Student: The target is an HPt domain-containing protein from Bacteroidota.

Target sequence: MDDKNNLIDLTYLNEISDGSNELIHDLIHLFFVQIPEYQAALNDLHDKKDWFNLGRMAHKAKAAILMVGMQELAQELKKLEENAKEEKNIHEYKEIIVKFVRDSNAAIKELQEIKNKL

Starting nanobody sequence: QVQLVETGGGLVQPGGSLRLSCTASGFTSSGLVMNWVRQAPGKGLEWLSGISYKGSKISYADSVKGRFTISRDNAKNTLYLQMNSLQPDDTAVYFCARDLLFSKEPDPDDFDYWGQGTQVTVSS

All structures and changes in binding here are predictions, not measurements. What do S30R and V33P do?

Tutor: The predicted effect is positive, and this variant becomes the running best. Both substitutions lie in the binder's CDR1 loop, numbering sequentially along the chain. S30 only grazes target L23, whereas the longer, positively charged R30 rests against it and forms a salt bridge with target D26. P33 gives up valine's faint contact with target Y12. The pose also shifts, pairing binder D107 with target R56. The new charge pairs plausibly help, but this variant cannot separate the two substitutions.

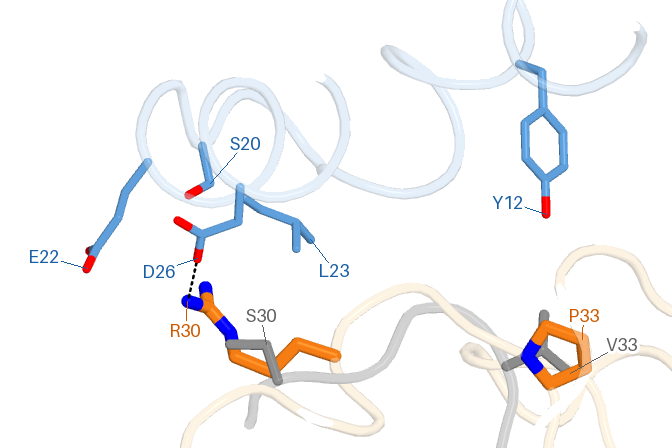
S30R and V33P near target Y12, L23 and D26, with old side chains in gray, new ones in orange and target residues in blue. Each close-up shows one of several predicted models, with close polar atoms joined by dashes; some don't hold up in repeat predictions, and the text doesn't count them.

Student: What about Y53H, in CDR2?

Tutor: The modelled interaction gets weaker. Tyrosine lies against target L23, while the smaller, more polar histidine sits by target E15 and I16. Elsewhere, binder R30 loses its salt bridge to target D26, and binder K54 its hydrogen bond to the backbone of target E15. In this setting, the new contacts may not repay the rearrangement.

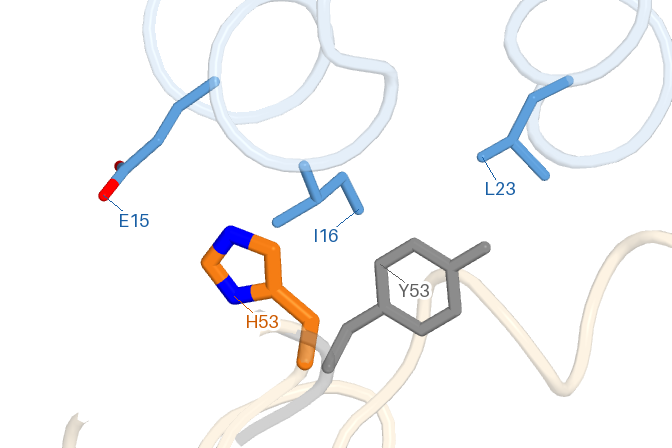
Y53H with target E15, I16 and L23.

Student: And Y53H together with G31A?

Tutor: That pair has a negative predicted effect. Binder G31 lightly touches a largely hydrophobic patch of target Y12, I16, L23 and L27, and alanine adds a methyl group against L27. Position 53 trades target L23 for I16, and the same polar links from binder R30 and K54 disappear. Neither substitution is kept.

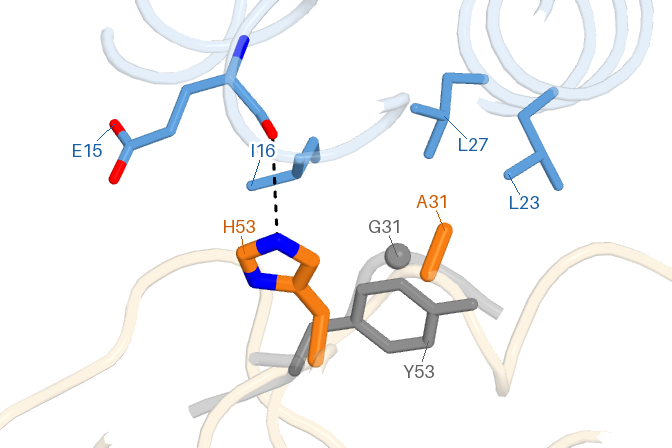
G31A and Y53H beside target E15, I16, L23 and L27.

Student: How do L32W and L101V fare?

Tutor: They make the modelled interaction much weaker. In the running best, binder L32 meets target L27 and L30, while L101 in CDR3 nestles among target Y12, A63, L66 and M67. The variant has no reliable pose, so its contacts are unknown. Tryptophan could be too bulky, or valine too short, for surfaces that accommodate leucine.

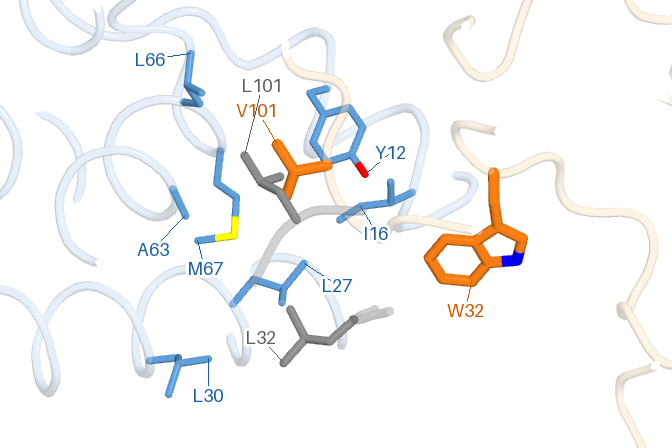
L32W and L101V, shown with target Y12, L27, L30, A63, L66 and M67.

Student: What does G31A do alone?

Tutor: Its predicted effect is negative. The methyl group reaches target L23 and L27, but binder D107 loses its salt bridge with target R56, and hydrogen bonds to target E15 and Q34 go too. Filling a small hydrophobic space seems, here, to cost polar contacts elsewhere.

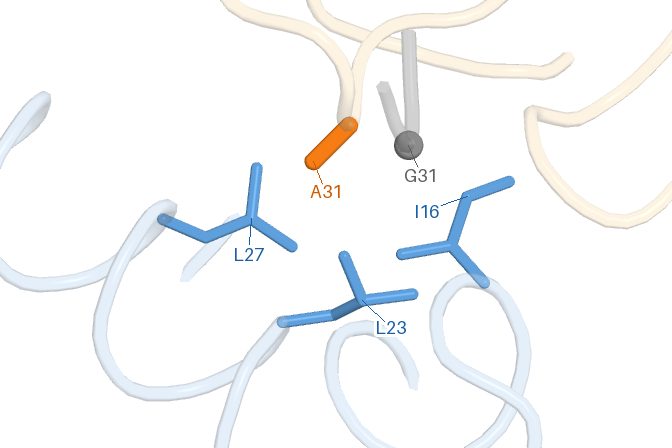
G31A next to target I16, L23 and L27.

Student: What happens with D107E, in CDR3?

Tutor: The modelled interaction weakens. Aspartate forms a salt bridge with target R56, but glutamate finds no lasting partner. The charge is the same, so the extra methylene probably changes where the acid group sits.

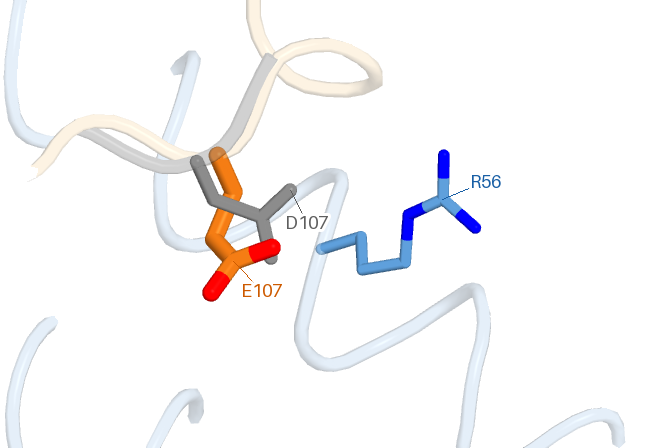
D107E and target R56.

Student: And F27M with R30N?

Tutor: The predicted effect is strongly negative. Binder position 27 only brushes target D26 with either side chain. The clearer change is at 30, where the short, neutral asparagine loses the salt bridge to target D26 and scarcely reaches target L23. That points toward the loss of arginine, although F27M may contribute.

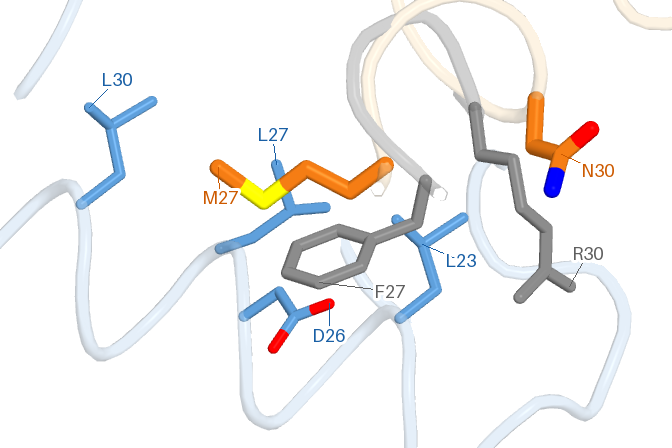
F27M and R30N near target L23, D26, L27 and L30, with the old binder laid onto the new pose.

Student: What comes of combining L32V, K54F and L101V?

Tutor: A much weaker modelled interaction, with no trustworthy pose. Both leucines shorten where they had met hydrophobic target residues. Binder K54 had lain against target I16, bonded to the E15 backbone and paired with D18, and phenylalanine's side chain can supply neither polar link. Any of these losses could matter.

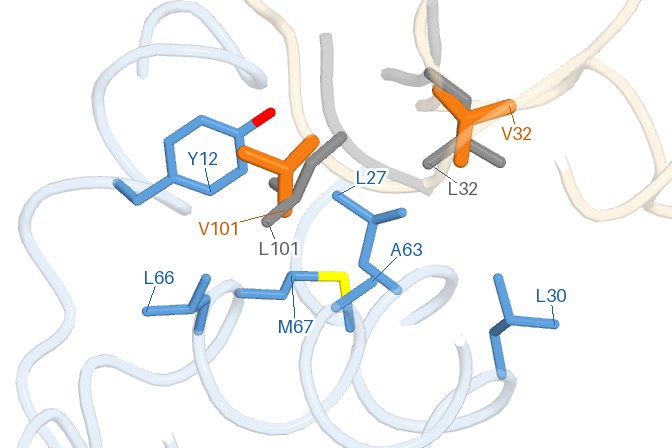
L32V and L101V with target Y12, L27, L30, A63, L66 and M67.

Student: How about Y53F and D107K?

Tutor: Their predicted effect is negative. Without its hydroxyl, the binder's ring at 53 moves from target L23 to I16. Reversing the charge at 107 removes the salt bridge to target R56 and puts lysine near target K85, where repulsion is likely. Binder D110 loses its own bridge to that arginine as well.

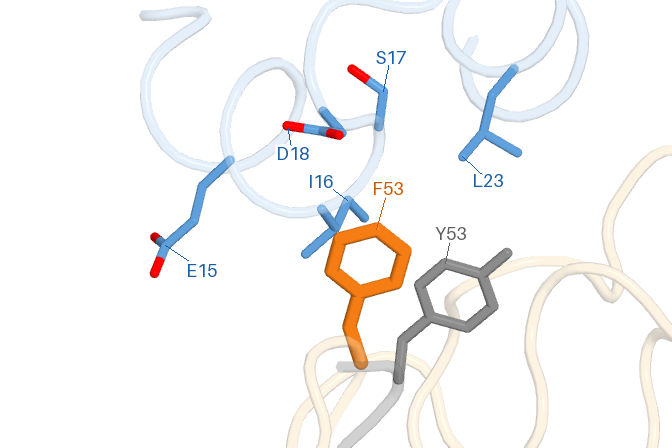
Y53F among target E15, I16, D18 and L23.

Student: What do K54R and D112Q change?

Tutor: The modelled interaction gets weaker. The local contacts do not explain it: binder R54 keeps the links to target E15 and D18, and binder Q112 still hydrogen-bonds to target Q34 while adding Y38. The cost may be indirect, since binder L100 leaves target Q34 and binder D107 parts from target R56.

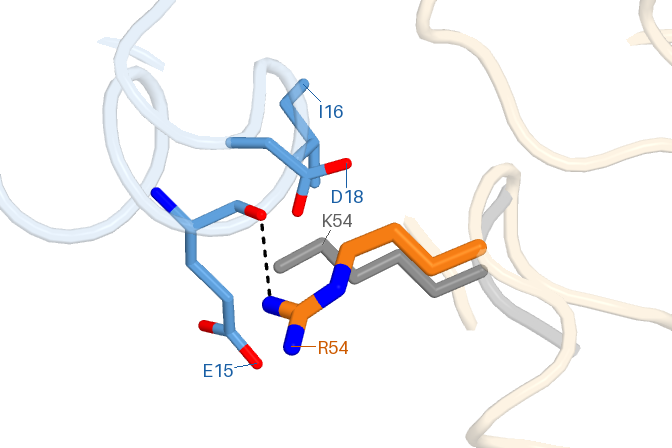
K54R beside target E15, I16 and D18.

Student: And L101K?

Tutor: Here the predicted effect is strongly negative, and the binder can no longer be placed with confidence. Lysine brings a charge to the site formed by target Y12, A63, L66 and M67, where burying it would probably be costly. As a lone substitution, it shows how sensitive the prediction is to this position.

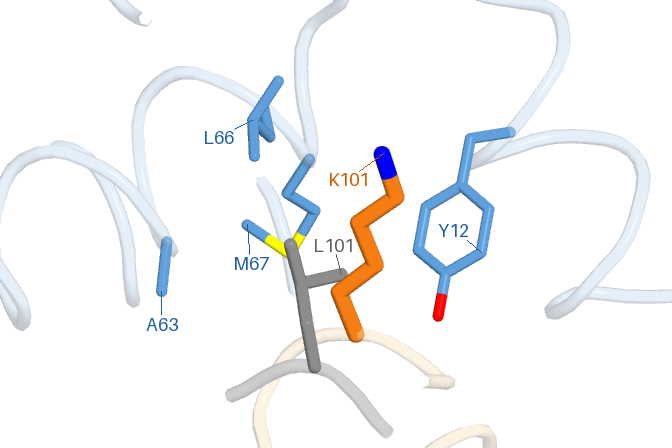
L101K with target Y12, A63, L66 and M67.

Student: What if L101K comes with D110E?

Tutor: Again the modelled interaction is much weaker, without a dependable pose. Binder D110 ordinarily pairs with target R56 and both touches and hydrogen-bonds to target H59. Whether glutamate could do likewise is unclear, because L101K alone is enough for such a result.

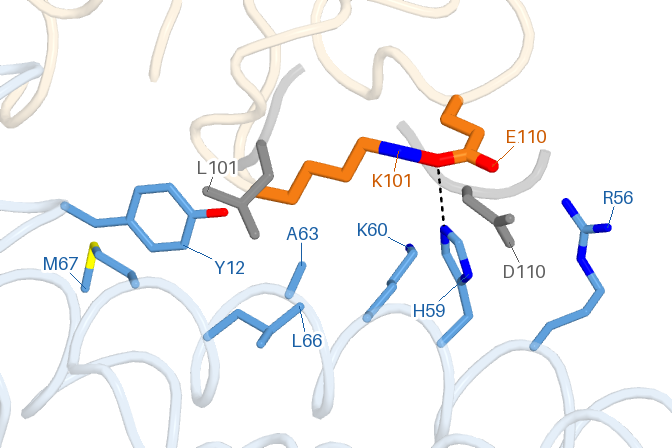
L101K and D110E, shown with target Y12, R56, H59, A63, L66 and M67.

Student: What about L101I, D109Q and D110P, all in CDR3?

Tutor: Together they have a negative predicted effect. Isoleucine keeps target Y12, A63 and L66 but misses M67. Both binder aspartates had formed salt bridges with target R56. Their neutral replacements cannot: Q109 merely skims target H59, and P110 leans on it without a hydrogen bond. Staying hydrophobic at 101 may preserve the pose, but the cost cannot be divided among the three.

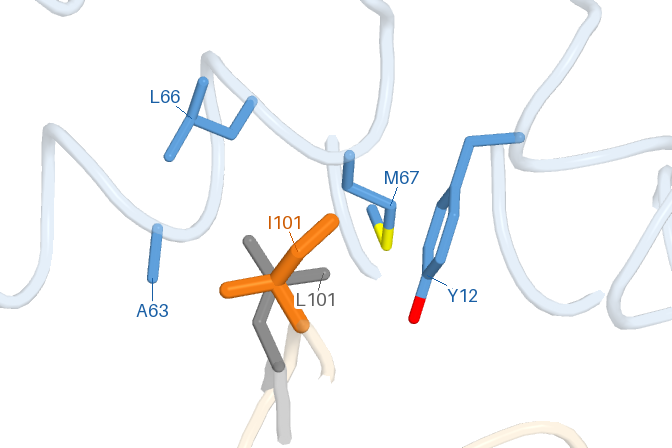
L101I among target Y12, A63, L66 and M67.

Student: What does R30S do?

Tutor: The modelled interaction becomes much weaker. Restoring serine removes the packing against target L23 and the salt bridge with target D26. Binder D107 and D110 also lose their bridges to target R56. Because P33 stays, this isolates the value of arginine in this background, and suggests it helps position the whole binder.

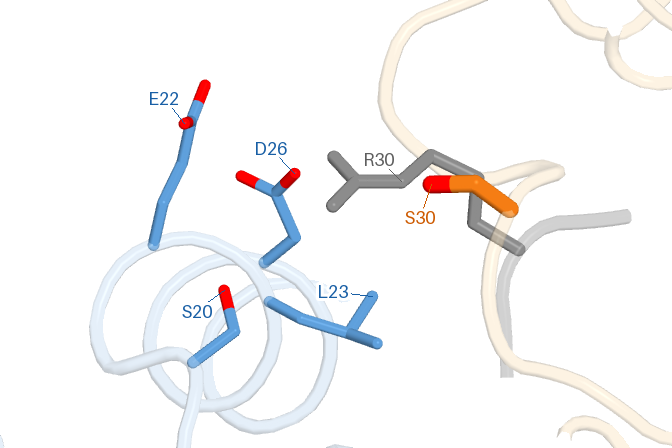
R30S near target S20, E22, L23 and D26.

Student: And G31A, D99S and D107E together?

Tutor: The predicted effect is positive, so all three join S30R and V33P in the running best. Binder A31 settles against target L23 and L27, and binder S29 gains target L30. E107 gives up the bridge to target R56 and just grazes target H59. Position 99, in CDR3, has no stable target contact before or after.

G31A and D107E were each unfavorable alone, so D99S may alter how the loop sits, or the substitutions may work only in combination. The contacts do not settle this, and no variant isolates D99S.

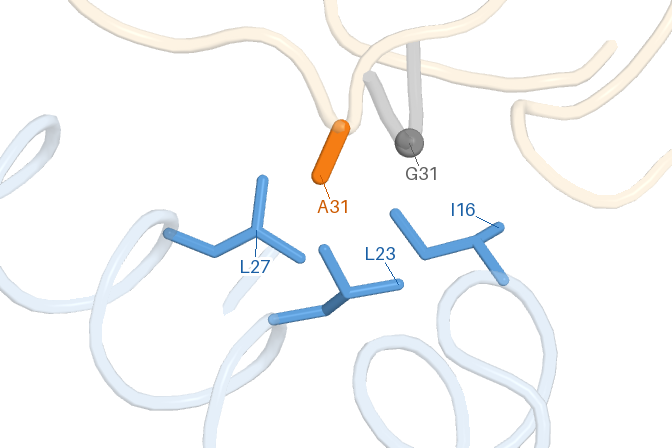
G31A with target I16, L23 and L27.

Student: What does Y53H do in this background?

Tutor: The modelled interaction gets stronger, and the substitution is carried forward. Histidine again leaves target L23 for E15 and I16, and binder R30 again loses its salt bridge. This time, though, binder T28 comes to rest on target D26 and L27, while binder S29 and L101 release target L30 and M67 respectively. Since the same local swap was unfavorable earlier, the benefit probably depends on how the surrounding loops sit.

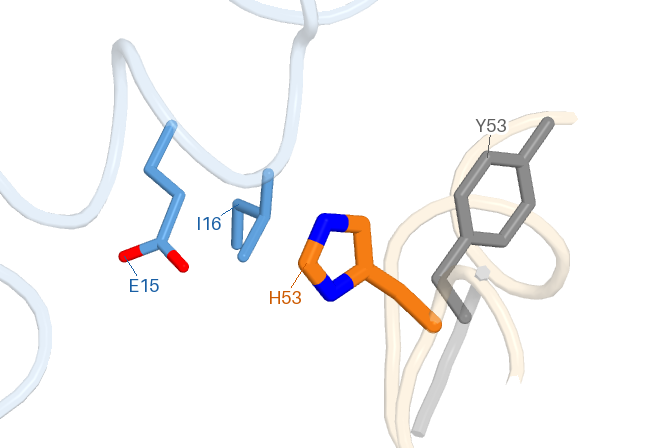
Y53H beside target E15 and I16, with the old binder overlaid on the new pose.

Student: How do R98Y and L101Y turn out?

Tutor: Their predicted effect is strongly negative. Binder position 98 goes from brushing target L30 and Q34 to brushing only L30. Y101 still meets target Y12, A63 and L66, but neighboring binder L100 loses its backbone hydrogen bond to Y12, and binder T28 slides to target L23. The larger ring may displace the loop, though removing arginine could also reshape it.

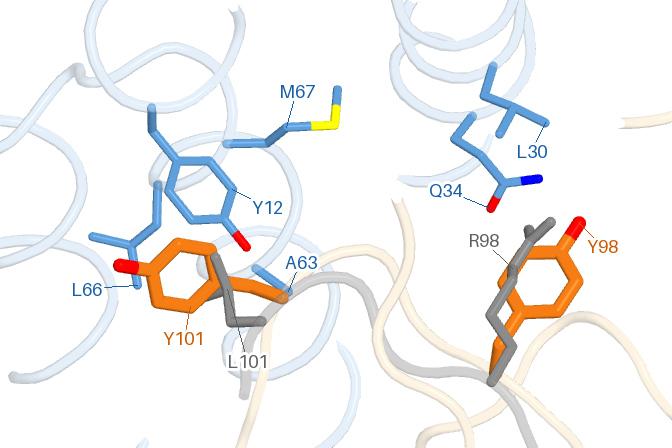
R98Y and L101Y with target Y12, L30, Q34, A63 and L66.

Student: And T28H, in CDR1?

Tutor: It makes the modelled interaction weaker. Compact threonine fits against target D26 and L27, whereas histidine only skims D26 and L30. Binder R30 regains its salt bridge, but binder H53 loses target I16 and binder D109 no longer rests on target R56. The ring may simply fit this spot less well.

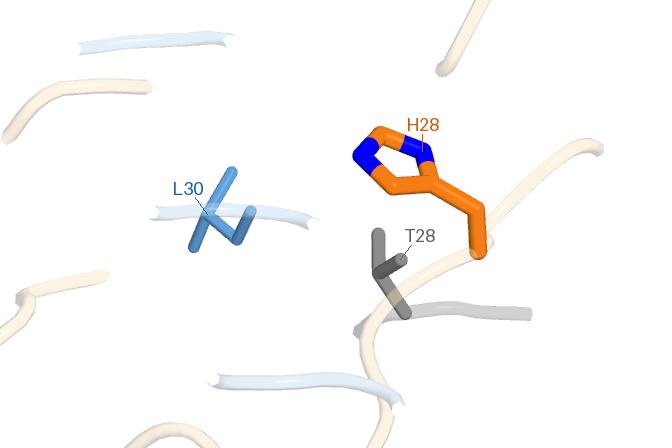
T28H near target L30, with the old binder superimposed on the new pose.

Student: Which design is best overall?

Tutor: The one carrying S30R, G31A, V33P, Y53H, D99S and D107E. Its modelled interaction is much stronger than the starting design's, and its interface is predicted with confidence.

Final sequence: QVQLVETGGGLVQPGGSLRLSCTASGFTSRALPMNWVRQAPGKGLEWLSGISHKGSKISYADSVKGRFTISRDNAKNTLYLQMNSLQPDDTAVYFCARSLLFSKEPEPDDFDYWGQGTQVTVSS

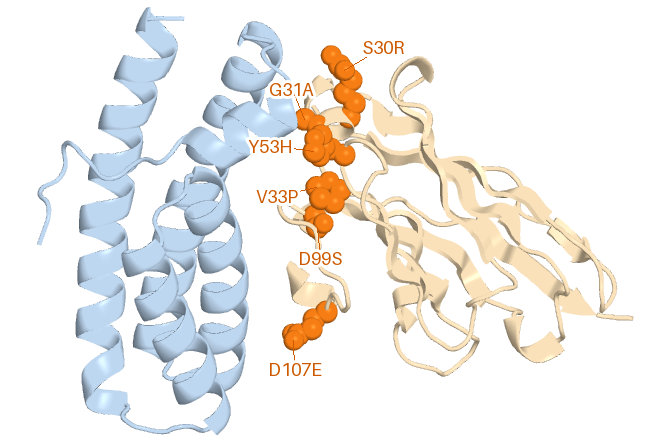
The whole final complex, with the target pale blue, the binder pale orange and side chains that differ from the start as orange spheres.

Student: So what does this target want from a binder?

Tutor: The predictions favor hydrophobic packing bordered by polar contacts. In CDR3, that means leucine at 101 against target Y12, A63 and L66, with binder L100 touching target A63 and A64 and bonding through its backbone to Y12. Aspartates at binder 109, 110 and 112 suit target R56, H59 and Q34.

In CDR1, they favor compact T28 and A31, along with L32, against target L27. Arginine is preferred at binder 30, although its salt bridge is absent from the final model. In CDR2, K54 complements target D18, and H53 meets target E15 and I16.

They argue against lysine at binder 101, serine at 30 and histidine at 28. Valine or tyrosine at 101, asparagine at 30 and removal of the acids facing target R56 also look unfavorable, though only tested alongside other substitutions. Binder A31, H53 and E107 are favored only in combination with other changes, and E107 ends up near the like-charged target E81, so each is best judged in the design that will carry it.